User: The target is a predicted DNA-binding protein of the MmcQ/YjbR family from Xanthomonadales, and the binder is a nanobody. Numbering runs sequentially along each chain.
Target: MAKKASQRDLDSWLGRLPGVSTDVKWGADLCYLVRDKMFCVYCLEGEGKGSLSFKAGEDRFLELTDRPGFVPAPYLARAHWVKLDDTSVLPREELQALLRQAYDLIVAKLPKKVQKELAAG
Starting nanobody: QVKLEESGGGLVQAGGSLRLSCAASGRTDDIDMMGWFRQTPGKERELVAAIERDGGSTHYADSVKGRFTISRDNAKSTVYLQMNSLKPEDTAVYYCAALSIDEEEFYWGPGTQVTVSS

The two are predicted to dock like this:
Amino acid sequence: MAKKASQRDLDSWLGRLPGVSTDVKWGADLCYLVRDKMFCVYCLEGEGKGSLSFKAGEDRFLELTDRPGFVPAPYLARAHWVKLDDTSVLPREELQALLRQAYDLIVAKLPKKVQKELAAG
Amino acid sequence: QVKLEESGGGLVQAGGSLRLSCAASGRTDDIDMMGWFRQTPGKERELVAAIERDGGSTHYADSVKGRFTISRDNAKSTVYLQMNSLKPEDTAVYYCAALSIDEEEFYWGPGTQVTVSS
Repeated sequence: MAKKASQRDLDSWLGRLPGVSTDVKWGADLCYLVRDKMFCVYCLEGEGKGSLSFKAGEDRFLELTDRPGFVPAPYLARAHWVKLDDTSVLPREELQALLRQAYDLIVAKLPKKVQKELAAG
Repeated sequence: QVKLEESGGGLVQAGGSLRLSCAASGRTDDIDMMGWFRQTPGKERELVAAIERDGGSTHYADSVKGRFTISRDNAKSTVYLQMNSLKPEDTAVYYCAALSIDEEEFYWGPGTQVTVSS
């Protein structure tokens, strides 16, 4: 079993991606953003502490929600987000890859000029 | 696609009240939540209050519970923040924010200054 991902782990993994910020906390939820669009949400406290929600995308939503440990993300399932209540069910390399995919899916929704700016920096 | 415009800020004495308004325009059908953040120089924005589209669920920062009330009109395009028992610590720029789940995006107003004098 992998160790549960902490906020420090997420900040390290996601903070090196171009344009990522965490300047939005909505109650207990820390939102990871690129250009005001969210791609990952981490629960900081309470019963759901340590759970992670992120964009899976249309192509992988059904595949991922069929796997043990994944559920459709509450409120965000219509946008094809998934939730892991316990991140330790995945190897860390796989979790990082899924989070990179979430980032890439959201970046693809940005204007092309912005995508080029992010790739250059 | 969504424009937010705040009003109602200003100068008020400690113990006083202000009511902030935020009007949303554009594609307001896509807005799922609205709220107020505040920011003082050199600090991160902090959530003050939030309300879901249907007007049922609200959330407040601990520092404002019992003093501030967020509400929404019947048209669901405008939210209000009633601020009572104001303290100098409440001095900040107050920003209206909106979240669209379908767009996975936060929208921000330009902010309105609230200054509470002792």
All structures here, and all gains and losses in binding, are computed estimates rather than measurements. Take the mutant Gly55Asp/Ile101Asp first, with one mutation in CDR2, the second binding loop, and one in CDR3, the third. How does it compare with the start?

Expert: It is predicted to bind far more weakly, so the start remains the running best. In the start, Ile101 packs against the target's Leu76 and Arg78, while Gly55 has no steady contact. The mutant gets no reliable modelled placement, so its own contacts are unknown. A likely reason is that a charged Asp101 suits the greasy side of Leu76 poorly.

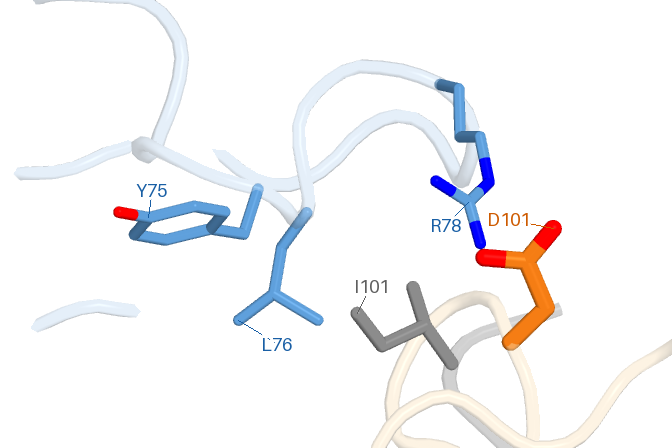
Ile101Asp laid onto the earlier design's pose, near the target's Tyr75, Leu76 and Arg78, with the old side chain gray, the new one orange and the target's residues blue. The close-ups each come from a single predicted structure, whose polar contacts are dashed; the text goes by what most predictions agree on, which may be fewer bonds.

User: What does Glu52Tyr/Glu105Lys do to the start? The first mutation is in CDR2, the second in CDR3.

Expert: Binding is predicted to be far weaker, and neither mutation is kept. Glu105 packs on the target's Asp36 and Lys37 and forms a salt bridge with Lys37; Glu52 touches nothing steadily. Lys105 cannot keep that salt bridge, since both partners would be positive. Whether this accounts for the loss is unclear, because the two mutations come together and the model finds no dependable pose.

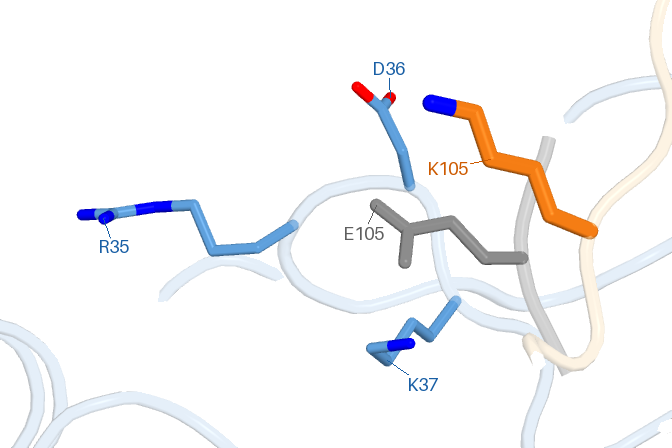
Glu105Lys, shown with the target's Arg35, Asp36 and Lys37.

User: And Asp32Val/Ile101Asp on the start, pairing a CDR1 mutation with one in CDR3?

Expert: This mutant is predicted to bind more weakly, so the start still stands. Asp32 loses its salt bridge with the target's Arg78, and Val32 only brushes Tyr75. Asp101 forms a new salt bridge with Arg78 but gives up the packing on Leu76. Nearby, the binder's Asp30 also pairs with Arg78, while Asp102 lets go of it; Glu104 and Glu105 lose packing on Lys55 and Lys37. Probably the reshuffled charges do not repay the lost nonpolar contact.

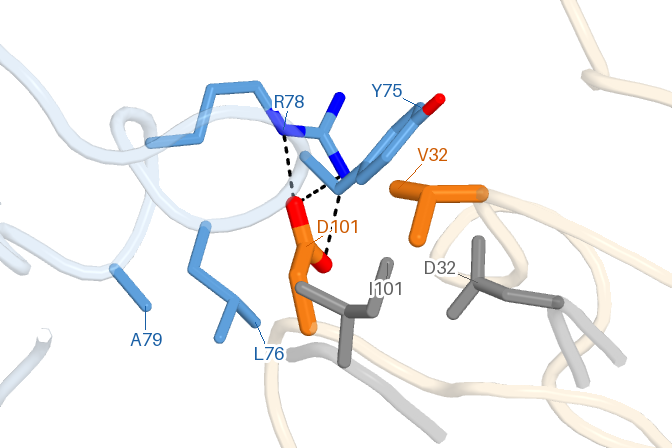
Ile101Asp and Asp32Val, shown with the target's Tyr75, Leu76, Arg78 and Ala79.

User: Now two CDR3 mutations on the start, Asp102Trp/Glu105Arg. What is the prediction?

Expert: Far weaker binding is predicted, and the start is unchanged. Asp102 and Glu105 begin with salt bridges to the target's Arg78 and Lys37 respectively. What replaces them cannot be read, as the mutant has no trustworthy pose. One possible reason is size: Trp is much bulkier than Asp and may be hard to accommodate at 102.

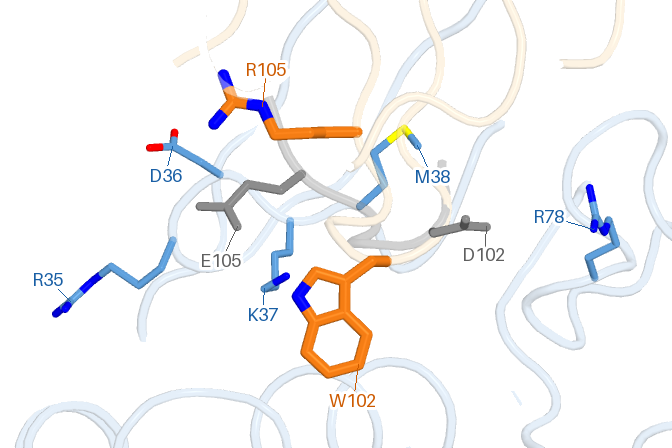
Glu105Arg and Asp102Trp, shown with the target's Arg35, Asp36, Lys37, Met38 and Arg78.

User: How does the start respond to Ala50Gly in CDR2 together with Ile101Thr in CDR3?

Expert: It is predicted to bind far more weakly, and both mutations are dropped. Ala50 packs on the target's Trp26, and Ile101 on Leu76 and Arg78. No firm placement emerges for the mutant. Both changes trim nonpolar surface, which may be the cost, though the pair does not show how it is shared.

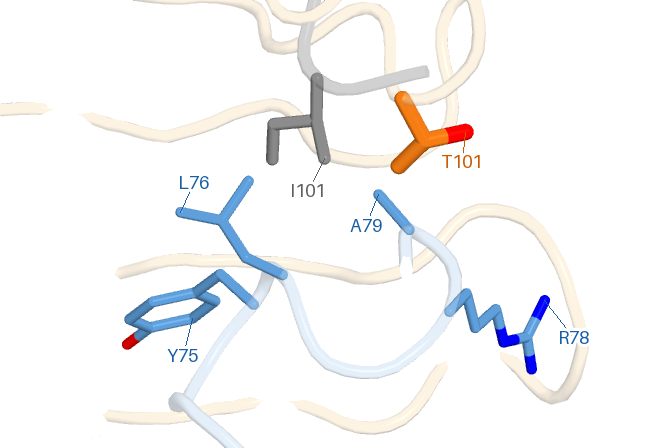
Ile101Thr, shown with the target's Tyr75, Leu76, Arg78 and Ala79.

User: Consider the triple mutant Glu52Tyr/Asp102Ala/Glu105Lys, again on the start. Where does it land?

Expert: It is predicted to bind more tightly, so all three mutations carry forward in a new running best. The contacts do not explain why. Tyr52 only grazes the target's Trp26, Ala102 has no steady contact, and Lys105 packs on Lys37 without the old salt bridge. Asp32 and Ile101 lose contacts with Arg78, and Glu104 loses packing on Ile106; the one gain elsewhere is Glu44 packing on the target's Asp23. The comparison is still useful: Glu52Tyr/Glu105Lys alone is predicted to be far weaker than the start, so adding Asp102Ala reverses the verdict in that setting.

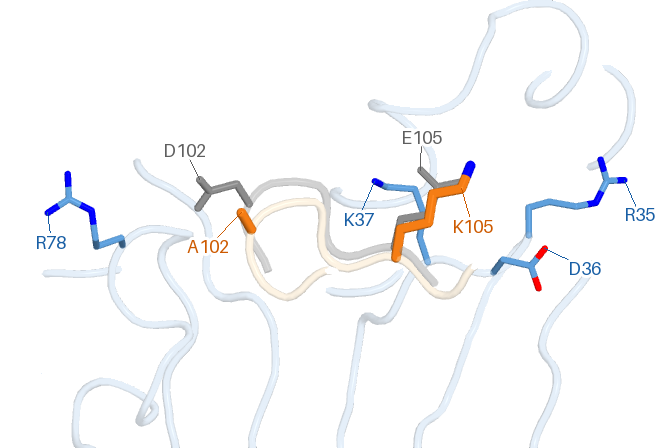
Glu105Lys and Asp102Ala, shown with the target's Arg35, Asp36, Lys37 and Arg78.

User: On this running best, what about Glu103Pro/Phe106Gly, both in CDR3?

Expert: The prediction is far weaker binding, and the running best holds. Phe106 packs on the target's Val24, Trp26, Cys31, Leu33 and Met38, and its backbone hydrogen-bonds with that of Asp36. The backbone of Glu103 hydrogen-bonds to Lys37. The mutant has no reliable pose, but Gly has no side chain to cover that nonpolar patch, a likely part of the loss.

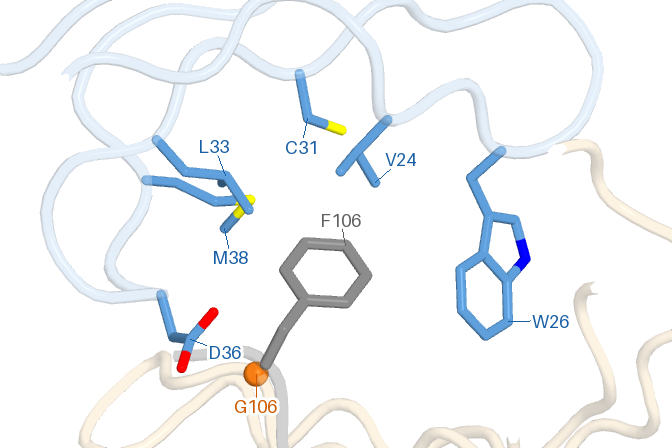
Phe106Gly laid onto the earlier design's pose, near the target's Val24, Trp26, Cys31, Leu33, Asp36 and Met38.

User: What happens with Asp32Val in CDR1 and Asp54Glu in CDR2?

Expert: This mutant is predicted to bind more tightly and becomes the running best, with both mutations kept. Neither Asp had a steady contact in the previous one. Now Val32 lightly touches the target's Tyr75 and Arg78, and Glu54 packs on Tyr75. Met33 and Tyr52 also pack on Tyr75, and Tyr52 gains a hydrogen bond to Trp26. Some contacts go: Phe37 with Val24, Glu44 with Asp23, and Ile101 with Tyr75. The gathering of side chains around the aromatic Tyr75 probably helps, though the two mutations are not separated.

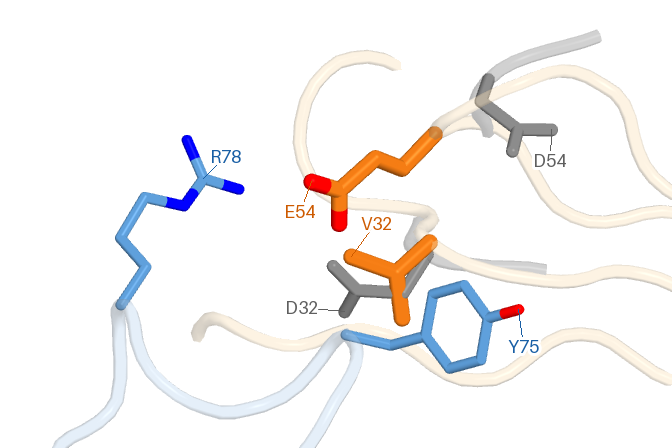
Asp32Val and Asp54Glu, with the old binder laid onto the new pose, near the target's Tyr75 and Arg78.

User: Next, Tyr52Arg/Phe106Leu, one mutation in CDR2 and one in CDR3?

Expert: Far weaker binding is predicted, so neither mutation stays. Arg52 forms a salt bridge with the target's Asp29 but loses the hydrogen bond to Trp26 and the packing on Tyr75. Leu106 still packs on Val24, Trp26 and Leu33 and regains a backbone hydrogen bond with Asp36, yet no longer reaches Cys31 or Met38. Leu is smaller than Phe and not aromatic, so it probably covers the patch less well.

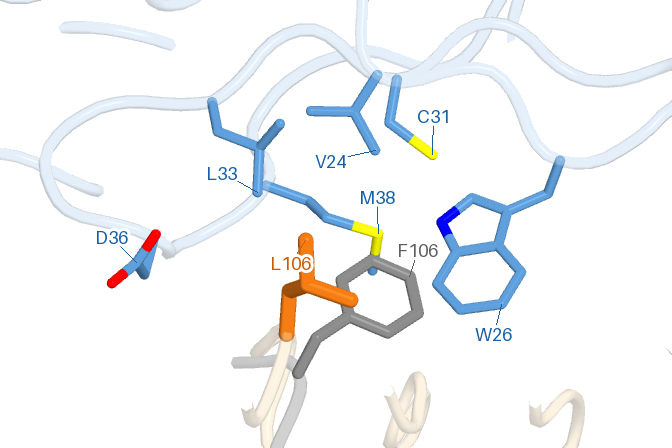
Phe106Leu, shown with the target's Val24, Trp26, Cys31, Leu33, Asp36 and Met38.

User: Glu54Asp/Glu103Asp keeps both charges and shortens both side chains, in CDR2 and CDR3. How does it fare?

Expert: It is predicted to bind far more weakly, and the running best is unchanged. Yet the mutated residues keep their contacts: Asp54 packs on the target's Tyr75, and the backbone of Asp103 still hydrogen-bonds to Lys37. The differences lie elsewhere. Tyr52 loses its hydrogen bond to Trp26, Glu104 swaps packing on Trp81 for a hydrogen bond, and Phe106 leaves Val24 for Lys25. These shifts may contribute, but they do not clearly explain so large a loss.

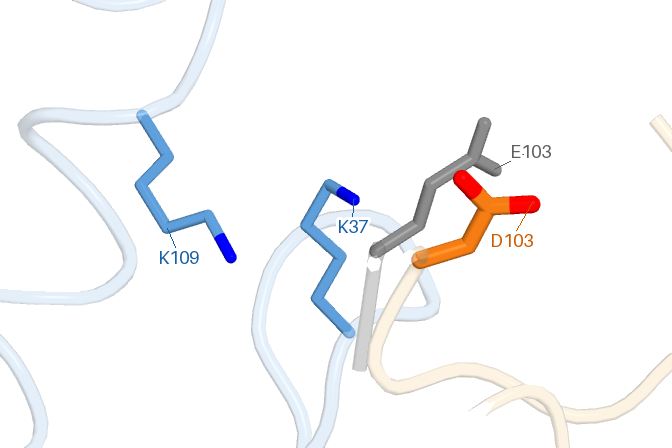
Glu103Asp, shown with the target's Lys37 and Lys109.

User: And the triple mutant Tyr52Arg/Glu54Tyr/Ile101Val, with two mutations in CDR2 and one in CDR3?

Expert: Predicted binding is far weaker, and all three are discarded. In the running best, Tyr52 hydrogen-bonds to the target's Trp26 and packs on Tyr75, Glu54 packs on Tyr75, and Ile101 covers Leu76, Arg78 and Ala79. The model does not settle on a pose for the mutant. Arg52 lacks the aromatic ring of Tyr52, a plausible contributor, but no mutation can be singled out.

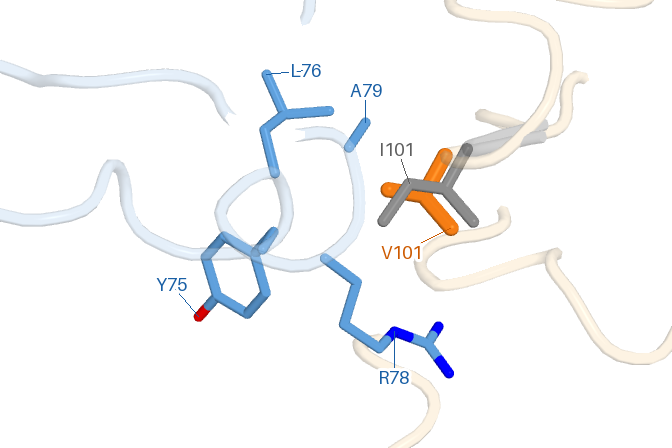
Ile101Val, shown with the target's Tyr75, Leu76, Arg78 and Ala79.

User: What of Tyr52Trp/Ser57Leu/His59Gln, all within CDR2?

Expert: This one is predicted to bind far more weakly, so the running best stands. Trp52 still packs on the target's Tyr75 but loses the hydrogen bond to Trp26. Leu57 merely brushes Tyr75, as Ser57 did. Gln59 gains a hydrogen bond to Trp26 where His59 only skimmed Gly27. Meanwhile Met33 leaves Tyr75 and Phe37 leaves Lys25. Apparently the new hydrogen bond from 59 does not make up for the one lost at 52.

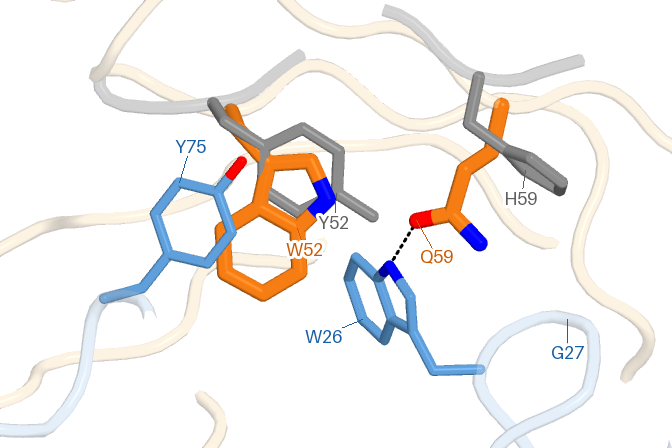
Tyr52Trp and His59Gln, shown with the target's Trp26, Gly27 and Tyr75.

User: Staying in CDR2, what does Arg53Phe/Gly55Asp give?

Expert: Tighter binding is predicted, and both mutations join the running best. Position 53 has no steady contact before or after. Asp55, in place of a Gly that touched nothing steadily, hydrogen-bonds to the target's Tyr75 and packs on it, and Ser57 gains a hydrogen bond to the same residue. The added polar contacts probably help, although Phe53 could matter in ways the contacts do not show.

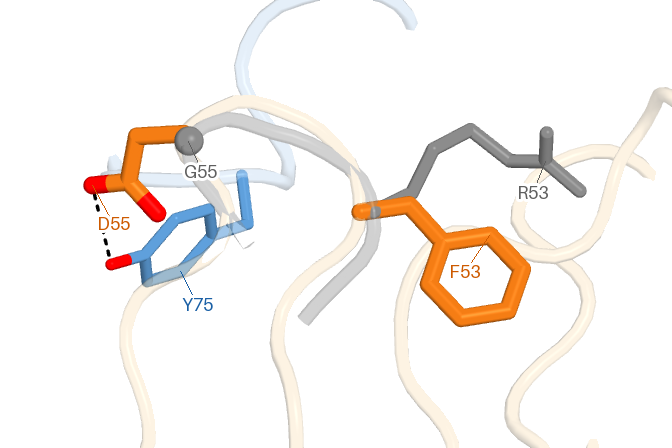
Gly55Asp and Arg53Phe, shown with the target's Tyr75.

User: Now Tyr52Trp/Asp55Ala on that design?

Expert: It is predicted to bind far more weakly, and is not kept. Trp52 packs on the target's Tyr75 but again lacks the hydrogen bond to Trp26. Ala55 only brushes Tyr75; its side chain cannot hydrogen-bond, which likely adds to the loss. Leu47 also leaves Gly27, while Glu104 gains a hydrogen bond to Trp81.

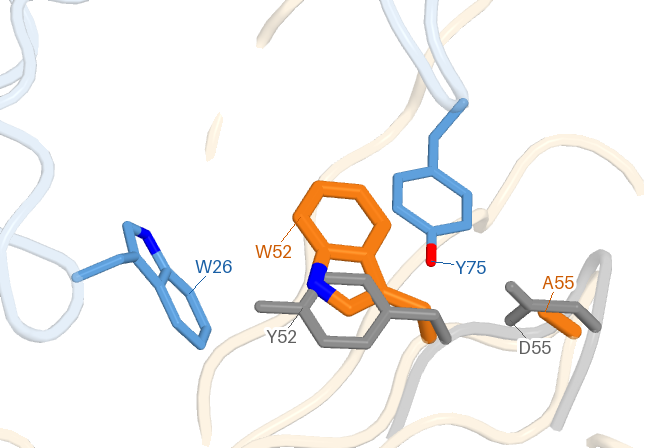
Tyr52Trp and Asp55Ala, shown with the target's Trp26 and Tyr75.

User: How about Tyr52Ser in CDR2 with Leu99Ile in CDR3?

Expert: The mutant is predicted to bind far more weakly, leaving the running best in place. Ser52 keeps some packing on the target's Tyr75 but not the hydrogen bond to Trp26. Ile99 moves its packing from Met38 to Trp26. New contacts appear, including a salt bridge from Glu54 to Arg78, without rescuing the prediction. Ser is much smaller than Tyr, so lost coverage is a reasonable suspect.

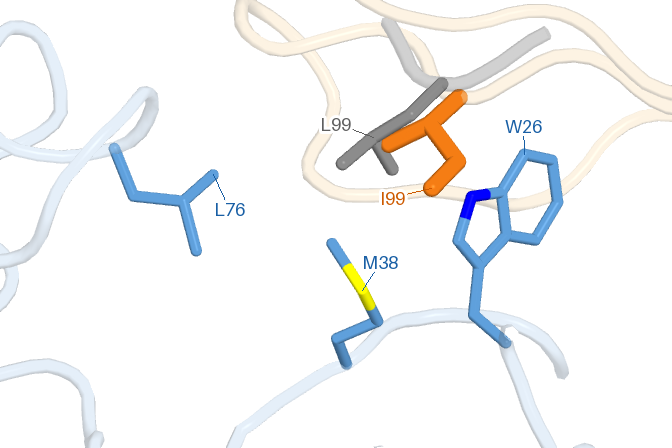
Leu99Ile, shown with the target's Trp26, Met38 and Leu76.

User: Then three CDR3 mutations together, Leu99Glu/Ile101Leu/Lys105Arg?

Expert: Far weaker binding is predicted, and none is carried forward. Before the change, Leu99 packs on the target's Met38, Ile101 on Leu76, Arg78 and Ala79, and Lys105 on Asp36. Afterwards there is no dependable pose to compare. The likeliest problem is Glu99, which puts a charge against nonpolar Met38, but the trio is not separated.

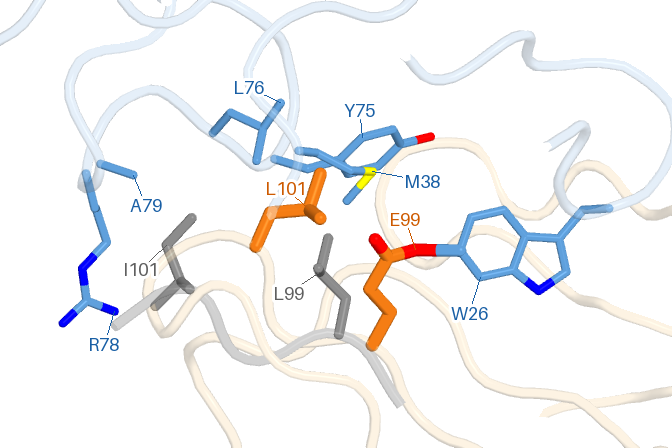
Ile101Leu and Leu99Glu, shown with the target's Trp26, Met38, Tyr75, Leu76, Arg78 and Ala79.

User: What is predicted for Ala50Leu/Asp55Glu in CDR2 combined with Glu104Asp in CDR3?

Expert: Binding is predicted to be far weaker, so the running best is retained. Leu50 still packs on the target's Trp26, and Glu55 keeps both its contacts with Tyr75. Asp104 holds its salt bridges with Lys55 and Lys109 and its backbone hydrogen bond with Met38, but loses packing on Lys55 and Trp81. Elsewhere, Tyr52 loses its hydrogen bond to Trp26 and Glu54 leaves Tyr75. The shorter Asp104 probably fills its site less well, though it shares the blame with two other mutations.

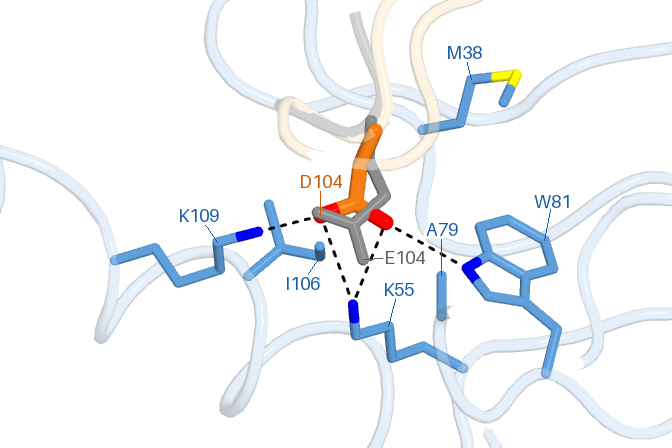
Glu104Asp, shown with the target's Met38, Lys55, Ala79, Trp81, Ile106 and Lys109.

User: And Gly35Leu in CDR1, Tyr52Met in CDR2 and Leu99Phe in CDR3, all together?

Expert: That mutant is predicted to bind far more weakly, and the running best does not change. Phe99 keeps its packing on the target's Met38 and adds Leu76. Met52 keeps Tyr75 but loses the hydrogen bond to Trp26. Leu35 has no steady contact, and both Phe37 and Ala50 come away from Trp26. Leu is far bulkier than Gly, so it may disturb these neighbors.

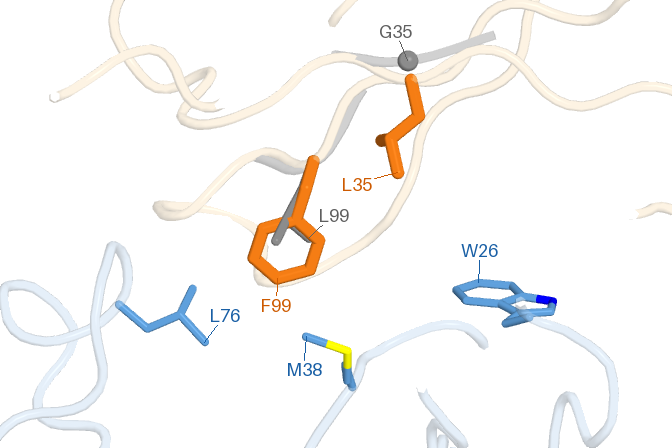
Leu99Phe and Gly35Leu, shown with the target's Trp26, Met38 and Leu76.

User: Which design is the overall best, then, and what does it carry?

Expert: It is the running best set by Arg53Phe/Gly55Asp. Relative to the start it carries Asp32Val, Glu52Tyr, Arg53Phe, Asp54Glu, Gly55Asp, Asp102Ala and Glu105Lys, and it is predicted to bind far more tightly.
Final nanobody: QVKLEESGGGLVQAGGSLRLSCAASGRTDDIVMMGWFRQTPGKERELVAAIYFEDGSTHYADSVKGRFTISRDNAKSTVYLQMNSLKPEDTAVYYCAALSIAEEKFYWGPGTQVTVSS

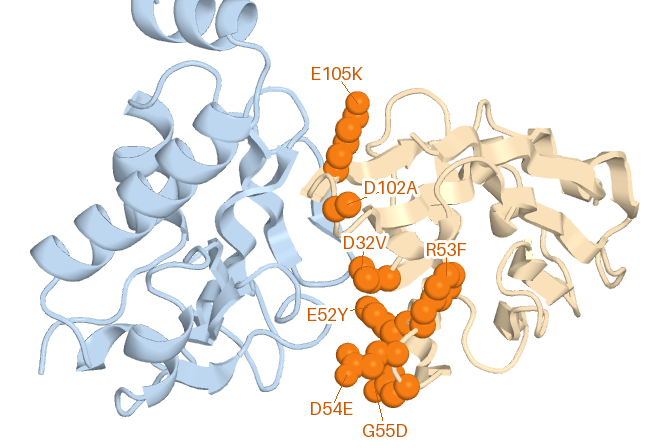
The whole final complex, with the target pale blue, the binder pale orange and the side chains that differ from the start as orange spheres.

User: What does this target want from a binder?

Expert: The predictions favor a nonpolar center ringed by well-placed polar contacts. In CDR3, Phe106 covers the target's Val24, Trp26, Cys31 and Met38, and both Gly and Leu there appear only in losing mutants. Leu99 on Met38 and Ile101 on Leu76, Arg78 and Ala79 also look worth keeping: every mutant that changes either is predicted to be weaker, though always with other mutations alongside.

Glu104 should stay long and acidic, to pair with Lys55 and Lys109 while packing on Trp81. At 102, small Ala is favored with Tyr52 and Lys105 present. Lys105 itself is acceptable in that company, even beside Lys37.

In CDR2, position 52 favors Tyr, which packs on Tyr75 and hydrogen-bonds to Trp26. Arg, Trp, Ser and Met all lose in combination, and that hydrogen bond is missing wherever their contacts can be read. Glu54 and Asp55 add contacts with Tyr75, while Ala50 suits the space by Trp26.

The things to avoid are charge at 99 or 101, a trimmed side chain at 106, and bulk at 35. Because most mutations were tried in groups, these are leanings rather than rules, and good contacts alone do not guarantee a better prediction.